How does a nanobody grip a surface that mixes flexible, positively charged side chains with aromatic rings and small nonpolar patches? Any charge or polar group it covers needs a partner to replace the water it loses. That is the problem posed by our target, the protein component of ribonuclease P from Bacillota.

Here is the target: MFELPRRRMLKRRNDFQRVYRKGRSLANRYFVLYVFESEELAGRVGFAAGKKLGCAVKRNRVKRLLRESYRLHQQELRPGVALLLVGRQAMLDVKCPVVEKAFISLGRKAGIFKKD

And here is the starting nanobody: QVQLVESGGGMVQPGGSLRLSCAASGFSVKDANLHWVRRAPGKGPEWVSTINWDTGMKYYADSVKGRFTISRDNAKNTLYLQMNSLKPEDTALYYCAKNKNEESYGPNAIAYWGQGTQVTVSS

The two are predicted to dock like this:
């Protein structure tokens, strides 16, 4: 069971800005991943979907898919990083297994997982 | 060759408005991650706003949120910054900036800069 409590979220506007301003970013077809090396924000995560993706229902679905993929694999993440995941248009037409595989693939490329 | 040319700066009174333009060449604004950054007298660069090409996300520094709007016109290949409710602290040289490629999204990966346009807000 992999709970993701709200205190692990990027809550403060300044913290959210630090991750996308100072973090490095990588993208795949489905989402953009920002990675910020920080002891202060370690273990924190944020999810976003821009208005270009559509109405609130569509954007909330995208955020839920990203959150679910993160939640299932959060124990595999190395310490010392804060993450922001931002959905792209292609997420509107896919289900959780596709997003989960994309998260693992991009995360390995970004070096966010434990090596062990 | 990537080029960014800012225009639309000038002097305005507090509470006034200006629209800055950034004419782009050597790439299409529809495919780029673009930023506005400003440099006030005696201060280092301050990130102002970002627009991401494919997600449609727009980001604003807290100091300008609600007053400034970033946008682009793909047909004119131009980036804009609409600045409303201007304050003396908005006085700065404003730069248009671009990341090296489409896969770098944040302002920490800026590779190309314009020469800037001056905005002066004073009574």
């Amino acid at each position: 069971m992999f709970e993701l409590p709200r205190r692990r979220m990027l809550k403060r506007r300044n913290d959210f800005q630090r991750v996308y301003r100072k973090g490095r970013s990588l993208a795949n077809r489905y989402f953009v991943l920002y990675v910020f090396e920080s002891e202060e924000l370690a273990g924190r995560v944020g999810f976003a979907a821009g208005k270009k993706l559509g109405c609130a229902v569509k954007r909330n679905r995208v955020k839920r898919l990203l959150r679910e993929s993160y939640r299932l694999h959060q124990q595999e993440l190395r310490p010392g990083v804060a993450l922001l995941l931002v959905g792209r248009q292609a997420m509107l037409d896919v289900k959780c297994p596709v997003v989960e595989k994309a998260f693992i693939s991009l995360g390995r490329k970004a070096g966010i997982f434990k090596k062990d | 060759q990537v080029q960014l040319v800012e225009s639309g700066g000038g002097m305005v009174q507090p509470g006034g408005s200006l629209r800055l333009s950034c004419a782009a060449s050597g790439f299409s604004v529809k495919d780029a991650n673009l930023h506005w950054v400003r440099r006030a007298p005696g201060k280092g660069p301050e990130w102002v706003s970002t627009i991401n090409w494919d997600t449609g996300m727009k980001y604003y520094a807290d100091s300008v949120k609600g007053r400034f709007t970033i946008s682009r016109d793909n047909a004119k290949n131009t980036l804009y910054l609409q600045m409303n409710s201007l304050k003396p602290e908005d006085t700065a040289l404003y730069y248009c900036a671009k990341n090296k490629n489409e896969e770098s999204y944040g302002p920490n990966a800026i590779a190309y800069w314009g020469q800037g346009t001056q905005v002066t807000v004073s009574s």

Every structure and outcome here is computed, and nothing has been measured at the bench. Residues are numbered sequentially along each chain, without an antibody numbering scheme.

At the start, the binder's CDR2 lays M57 against the target's A48, G50 and V86, and pairs D54 with the target's R88. From CDR3, Y105 rests on the target's strands, while framework W47 meets a helix at target Q17, Y20 and R21. Each round mutates the running best, initially this design.

## Round 1: E103->A + Y105->L

We begin in CDR3. E103 only grazes target S25 and L26, whereas Y105 lies against S25, A27, V32 and Y34, with a backbone hydrogen bond to S25. The pair is expected to hurt badly. No reliable binding arrangement emerges, so we cannot divide the blame.

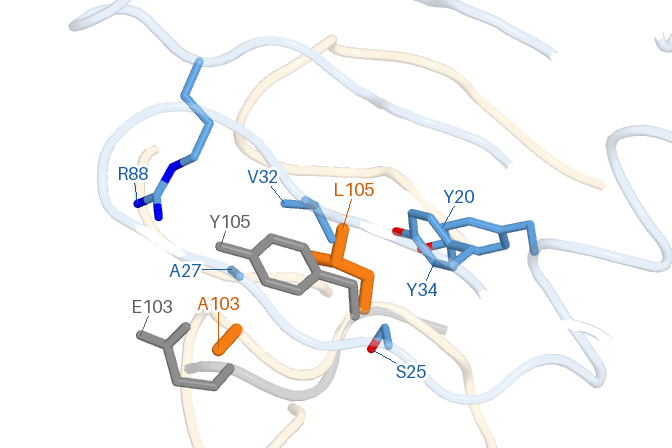
Y105->L + E103->A, with old side chains gray, new ones orange and target residues, including S25, V32 and Y34, blue. Each close-up shows one of several predicted models, with close polar atoms joined by dashes; a bond that most other predictions lack is treated as absent in the text.

## Round 2: N52->D

In CDR2, N52 hydrogen-bonds to target Y34. With aspartate there, the nanobody is predicted to bind more tightly, and this becomes the running best. D52 itself hardly reaches Y34. The gains appear elsewhere: binder T55 bonds backbone to backbone with target G50, and target R88 gains a salt bridge from E103 and a hydrogen bond from Y105. Perhaps the negative charge suits this basic surface and lets the loops settle differently.

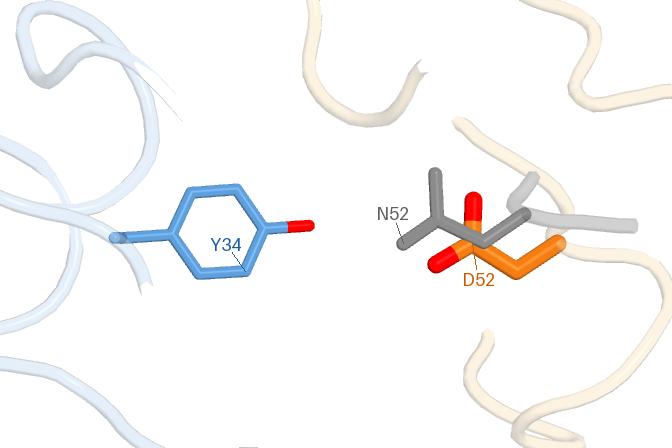
N52->D beside target Y34.

## Round 3: Y105->F

Binder Y105 now touches target A27 and V32 and hydrogen-bonds to S25 and R88. Removing its hydroxyl is predicted to be very harmful. F105 keeps the S25 backbone bond and lies on V32 and Y34, but R88 loses both the hydrogen bond and its salt bridge to binder E103. In this design, the hydroxyl seems to steady a small network.

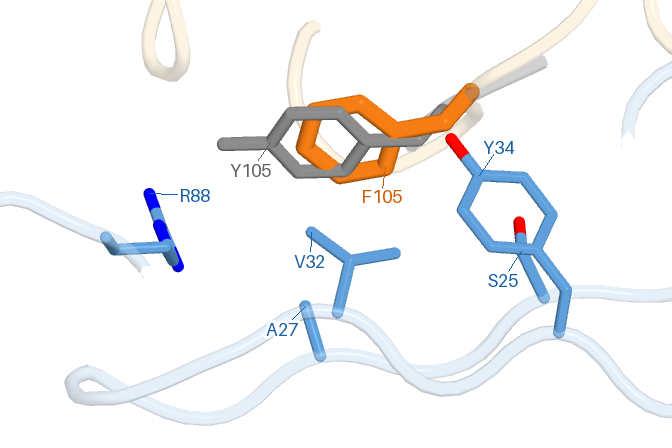
Y105->F among target S25, A27, V32, Y34 and R88.

## Round 4: T50->M + M57->F

Binder T50 hydrogen-bonds to target Y20, and M57 covers A48, G50 and V86. The double mutant is predicted to bind far more weakly, and its placement is uncertain. Added bulk or the lost hydroxyl could be responsible.

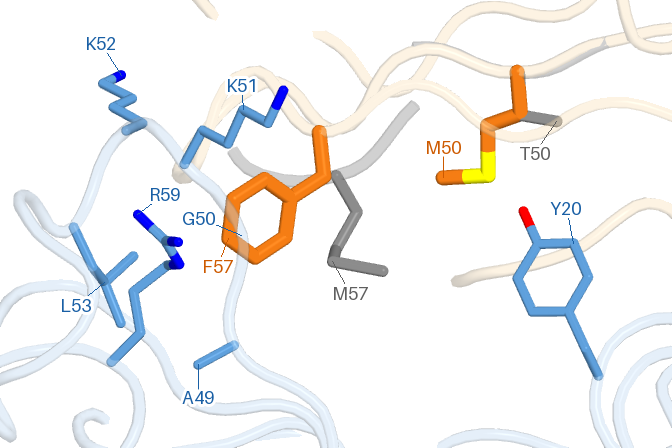
T50->M + M57->F, overlaid on the earlier pose near target Y20, A49 and G50.

## Round 5: H35->W + T55->Y

H35, in CDR1, just brushes target Y20. Binder T55 sits against target V86 and makes the backbone bond to G50. Enlarging both is expected to hurt severely. No convincing complex forms, possibly because one or both rings lack room.

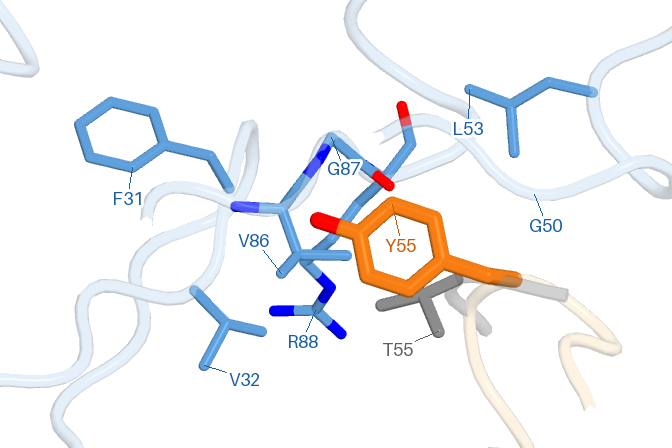
T55->Y, superimposed on the earlier pose near target G50, V86 and R88.

## Round 6: M57->Y

Now binder M57 changes alone, over target A48, G50 and V86. Predicted binding is much weaker, with no dependable structure to inspect. A flexible methionine may follow this patch of small residues more closely than a rigid ring can.

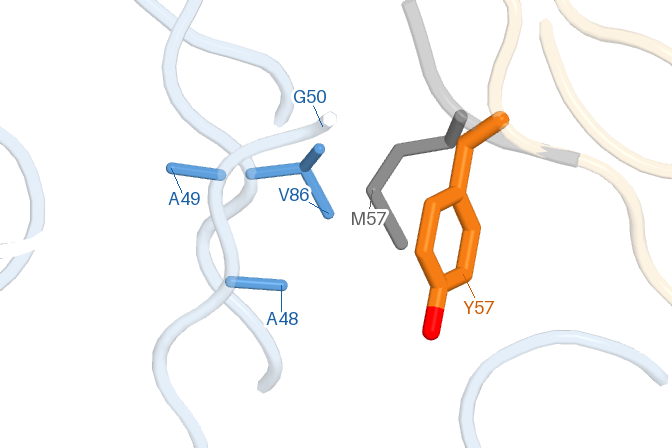
M57->Y with target A48, A49, G50 and V86.

## Round 7: D54->T + Y105->K

Both binder residues engage target R88, D54 through a salt bridge and Y105 through a hydrogen bond. Replacing them is predicted to be highly harmful, and the nanobody has no clear position. Removing an acid while adding a base near an arginine is a plausible cause.

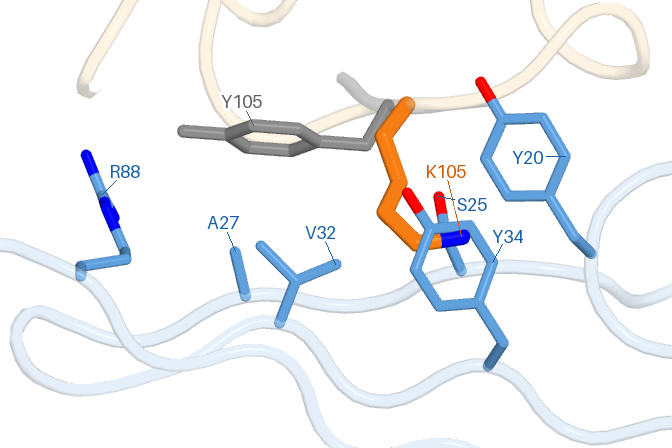
Y105->K, laid onto the earlier pose near target A27, V32 and R88.

## Round 8: D52->M + P107->M

Binder D52 makes only glancing contact with target Y34, while P107 leans on Y20 and R21. Two methionines here are expected to hurt greatly. The complex is too uncertain to read, though losing either the charge or proline's stiffening of CDR3 might matter.

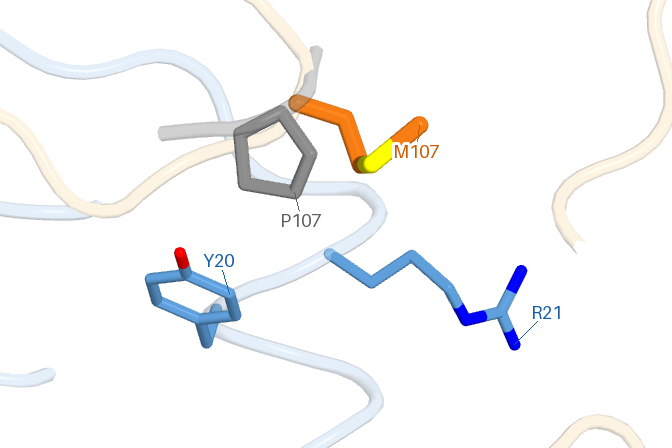
P107->M beside target Y20 and R21.

## Round 9: G56->Y + K58->I

In CDR2, G56 skims target G50, K51 and K52, and K58 has no lasting contact. This pair is predicted to be helpful, and both mutations join D52 in the running best.

Y56 lies against target G50, K52 and L53 and hydrogen-bonds to Q89. Binder D54 gains a backbone bond to Q89 and T55 reaches R88, although W53 loses its backbone bond to K52. The new ring probably covers unused surface. I58 stays clear of the target, but removing a positive charge could also contribute, so neither mutation gets sole credit.

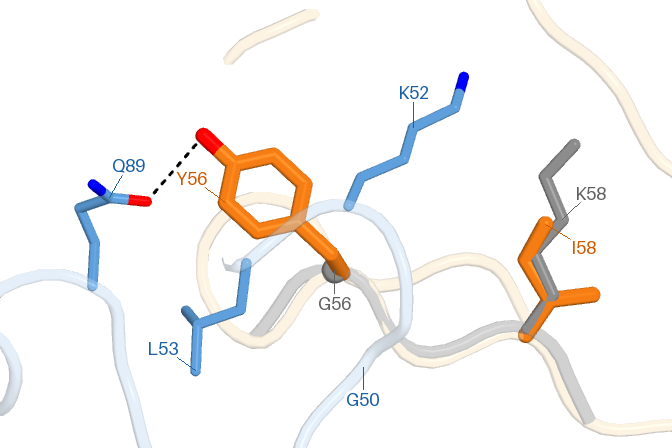
G56->Y + K58->I with target G50, K52, L53 and Q89.

## Round 10: E103->V

Binder E103 forms a salt bridge with target R88. The valine variant is predicted to bind much more weakly and cannot be placed reliably. Valine offers the arginine no countercharge, which suggests that the bridge matters.

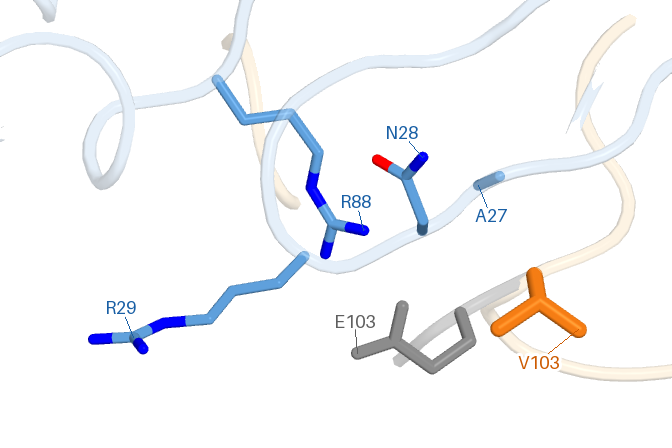
E103->V near target A27, N28, R29 and R88.

## Round 11: Y105->F

This mutation returns in a different setting, where binder Y105 rests on target A27, V32 and R88 and still hydrogen-bonds to S25 and R88. This time it is predicted to be harmless, though without a gain, so tyrosine stays. F105 loses the R88 hydrogen bond but keeps its other contacts, and the E103 salt bridge survives. Perhaps the altered CDR2 now helps hold R88 in place. The cost of a mutation can depend on the rest of the design.

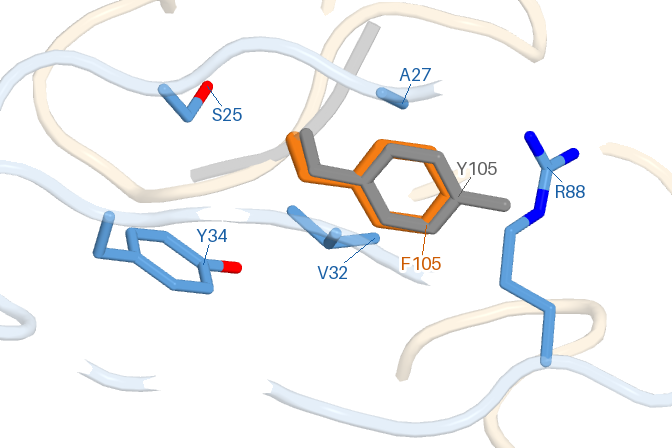
Y105->F with target S25, A27, V32, Y34 and R88.

## Round 12: M57->T + Y59->N

Binder M57 spans target A48, A49, G50 and V86, and Y59 meets F16 and Y20. Shortening both is expected to hurt a great deal. T57 scarcely reaches G50 and V86, N59 retains only Y20, and binder T50 loses its hydrogen bond to Y20. The likely problem is lost reach across the nonpolar surface.

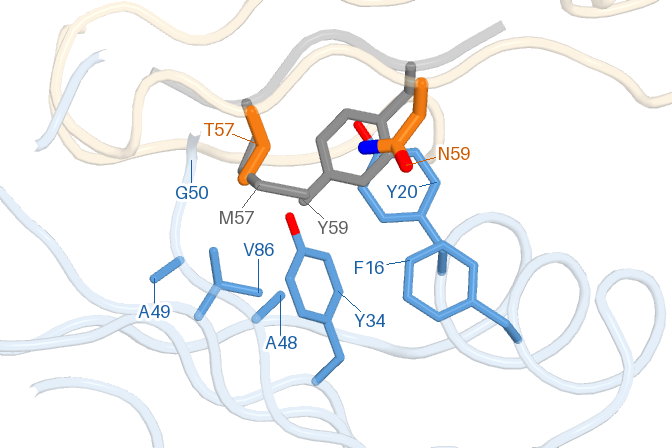
M57->T + Y59->N near target F16, Y20, G50 and V86.

## Round 13: G106->V

G106, in CDR3, lightly touches target Y20 and Y34. Valine is predicted to be very harmful, leaving no well-defined complex. Glycine may be needed for close approach or for a backbone turn that a branched residue resists.

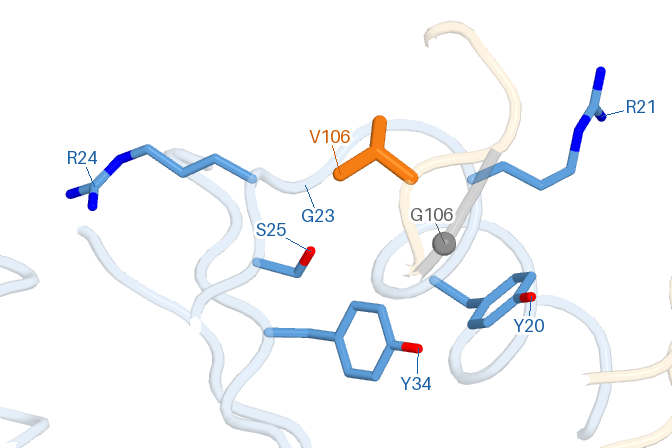
G106->V near target Y20, R21, S25 and Y34.

## Round 14: Y56->V + Y105->W

Binder Y56 covers target G50, K52 and L53, and Y105 covers A27, V32 and R88. Changing both leaves predicted binding about the same, and the running best stands. V56 keeps those neighbours without the Q89 hydrogen bond, while W105 keeps S25, A27 and V32 but lets go of R88. Covering these surfaces may matter more here than either hydroxyl does.

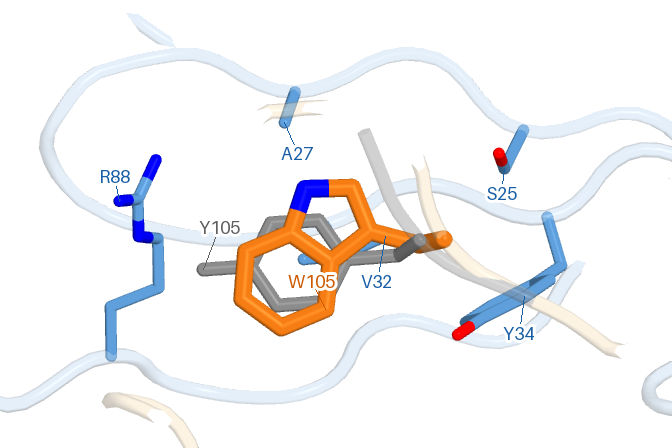
Y105->W among target S25, A27, V32, Y34 and R88.

## Round 15: T50->S

Binder T50 hydrogen-bonds to target Y20. Trimming its methyl group is expected neither to help nor to hurt, so threonine remains. Serine still bonds to Y20 and rests against it. Although a few contacts elsewhere slip, the hydroxyl appears sufficient.

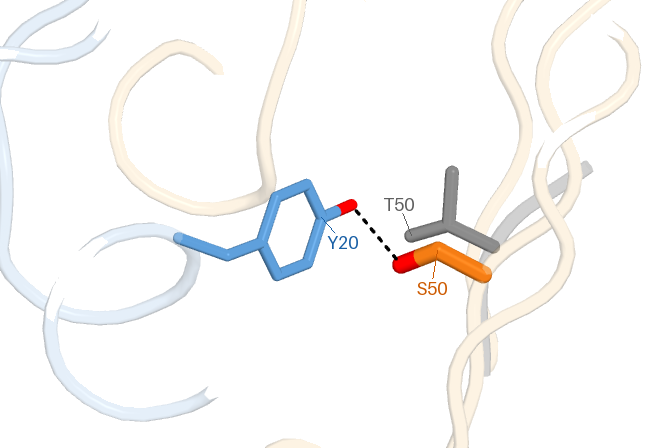
T50->S beside target Y20.

## Round 16: Y56->D + M57->F

Together, binder Y56 and M57 cover target A48 through G50, plus K52, L53 and V86. The variant is predicted to bind far more weakly. D56 touches K52 and bonds to its backbone, while F57 keeps only A48 and V86. Binder W53 regains its K52 bond, but D54 loses its packing against R88 and its Q89 bond. Reduced coverage probably outweighs the new bonds, and the earlier rings at 57 also fare poorly.

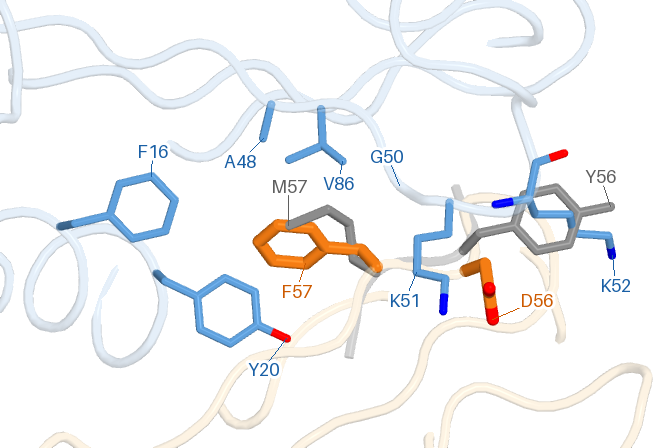
Y56->D + M57->F near target A48, G50, K52 and V86.

## Round 17: T55->W + G106->I

Binder T55 nestles against target V86, G87 and R88, while G106 grazes Y20 and Y34. These larger replacements are expected to hurt sharply, and no trustworthy arrangement appears. Crowding at either position would fit the earlier rounds.

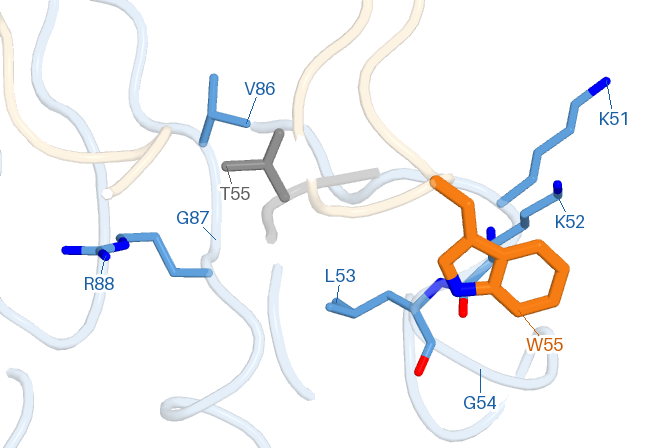
T55->W, overlaid on the earlier pose near target L53, V86, G87 and R88.

## Round 18: T55->L

Here binder T55 changes alone, with those same neighbours and its backbone bond to target G50. Leucine is predicted to weaken binding greatly. It keeps that bond and touches V32, V86 and R88, yet binder D54 loses its R88 packing and Q89 bond, and T50 loses its Y20 bond. The larger side chain seems to find room at the expense of the surrounding loop.

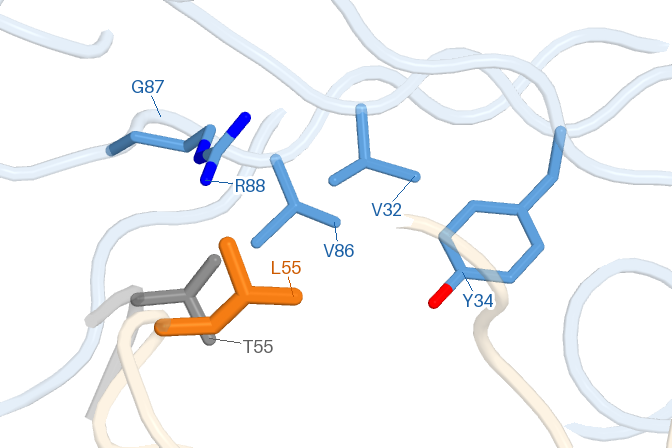
T55->L among target V32, Y34, V86, G87 and R88.

## Round 19: Y59->R

Binder Y59 rests on target F16 and Y20. Arginine is predicted to be harmless but no better, and is not carried forward. It touches both rings, presumably through its long side chain, and adds a hydrogen bond to Q17. Contacts lost by binder T50 and M57 may offset that gain.

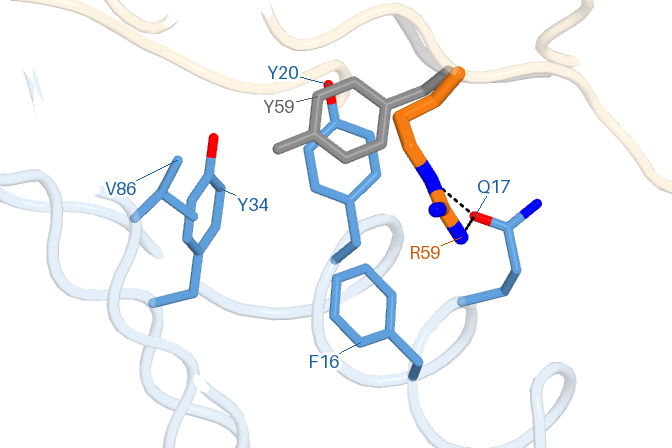
Y59->R near target F16, Q17 and Y20.

## What this target wants

The overall best carries N52->D + G56->Y + K58->I. It is predicted to bind far more tightly than the start, through a confidently modelled interface.

Here is its sequence: QVQLVESGGGMVQPGGSLRLSCAASGFSVKDANLHWVRRAPGKGPEWVSTIDWDTYMIYYADSVKGRFTISRDNAKNTLYLQMNSLKPEDTALYYCAKNKNEESYGPNAIAYWGQGTQVTVSS

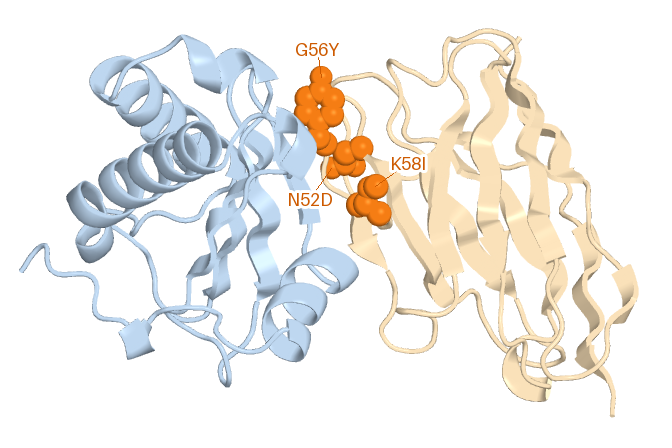
The final complex, with the target pale blue, the binder pale orange and side chains that differ from the start as orange spheres.

The predictions favor acids at binder positions 54 and 103, both facing target R88, and aspartate at 52, whose benefit seems indirect. They favor an aromatic ring at 105 over target A27 and V32. Tyrosine is the safest choice there, since the need for its hydroxyl depends on the setting.

In CDR2, they favor a small hydroxyl residue at 50, flexible methionine at 57, and enough length at 59, as in tyrosine or arginine, to reach target F16 and Y20. Position 56 does well with tyrosine or valine against target K52 and L53, though these are seen only alongside I58. Binder W47, Y60, P107 and N108 complete the interface along the target's Q17 to G23 stretch.

Finally, the predictions argue against enlarging binder T55 or G106, putting rings at 57, shortening 57 and 59 together, or taking acidic partners away from target R88. Light contact alone does not signal spare room: the glycine at 56 accepts a ring, while the one at 106 is best left alone.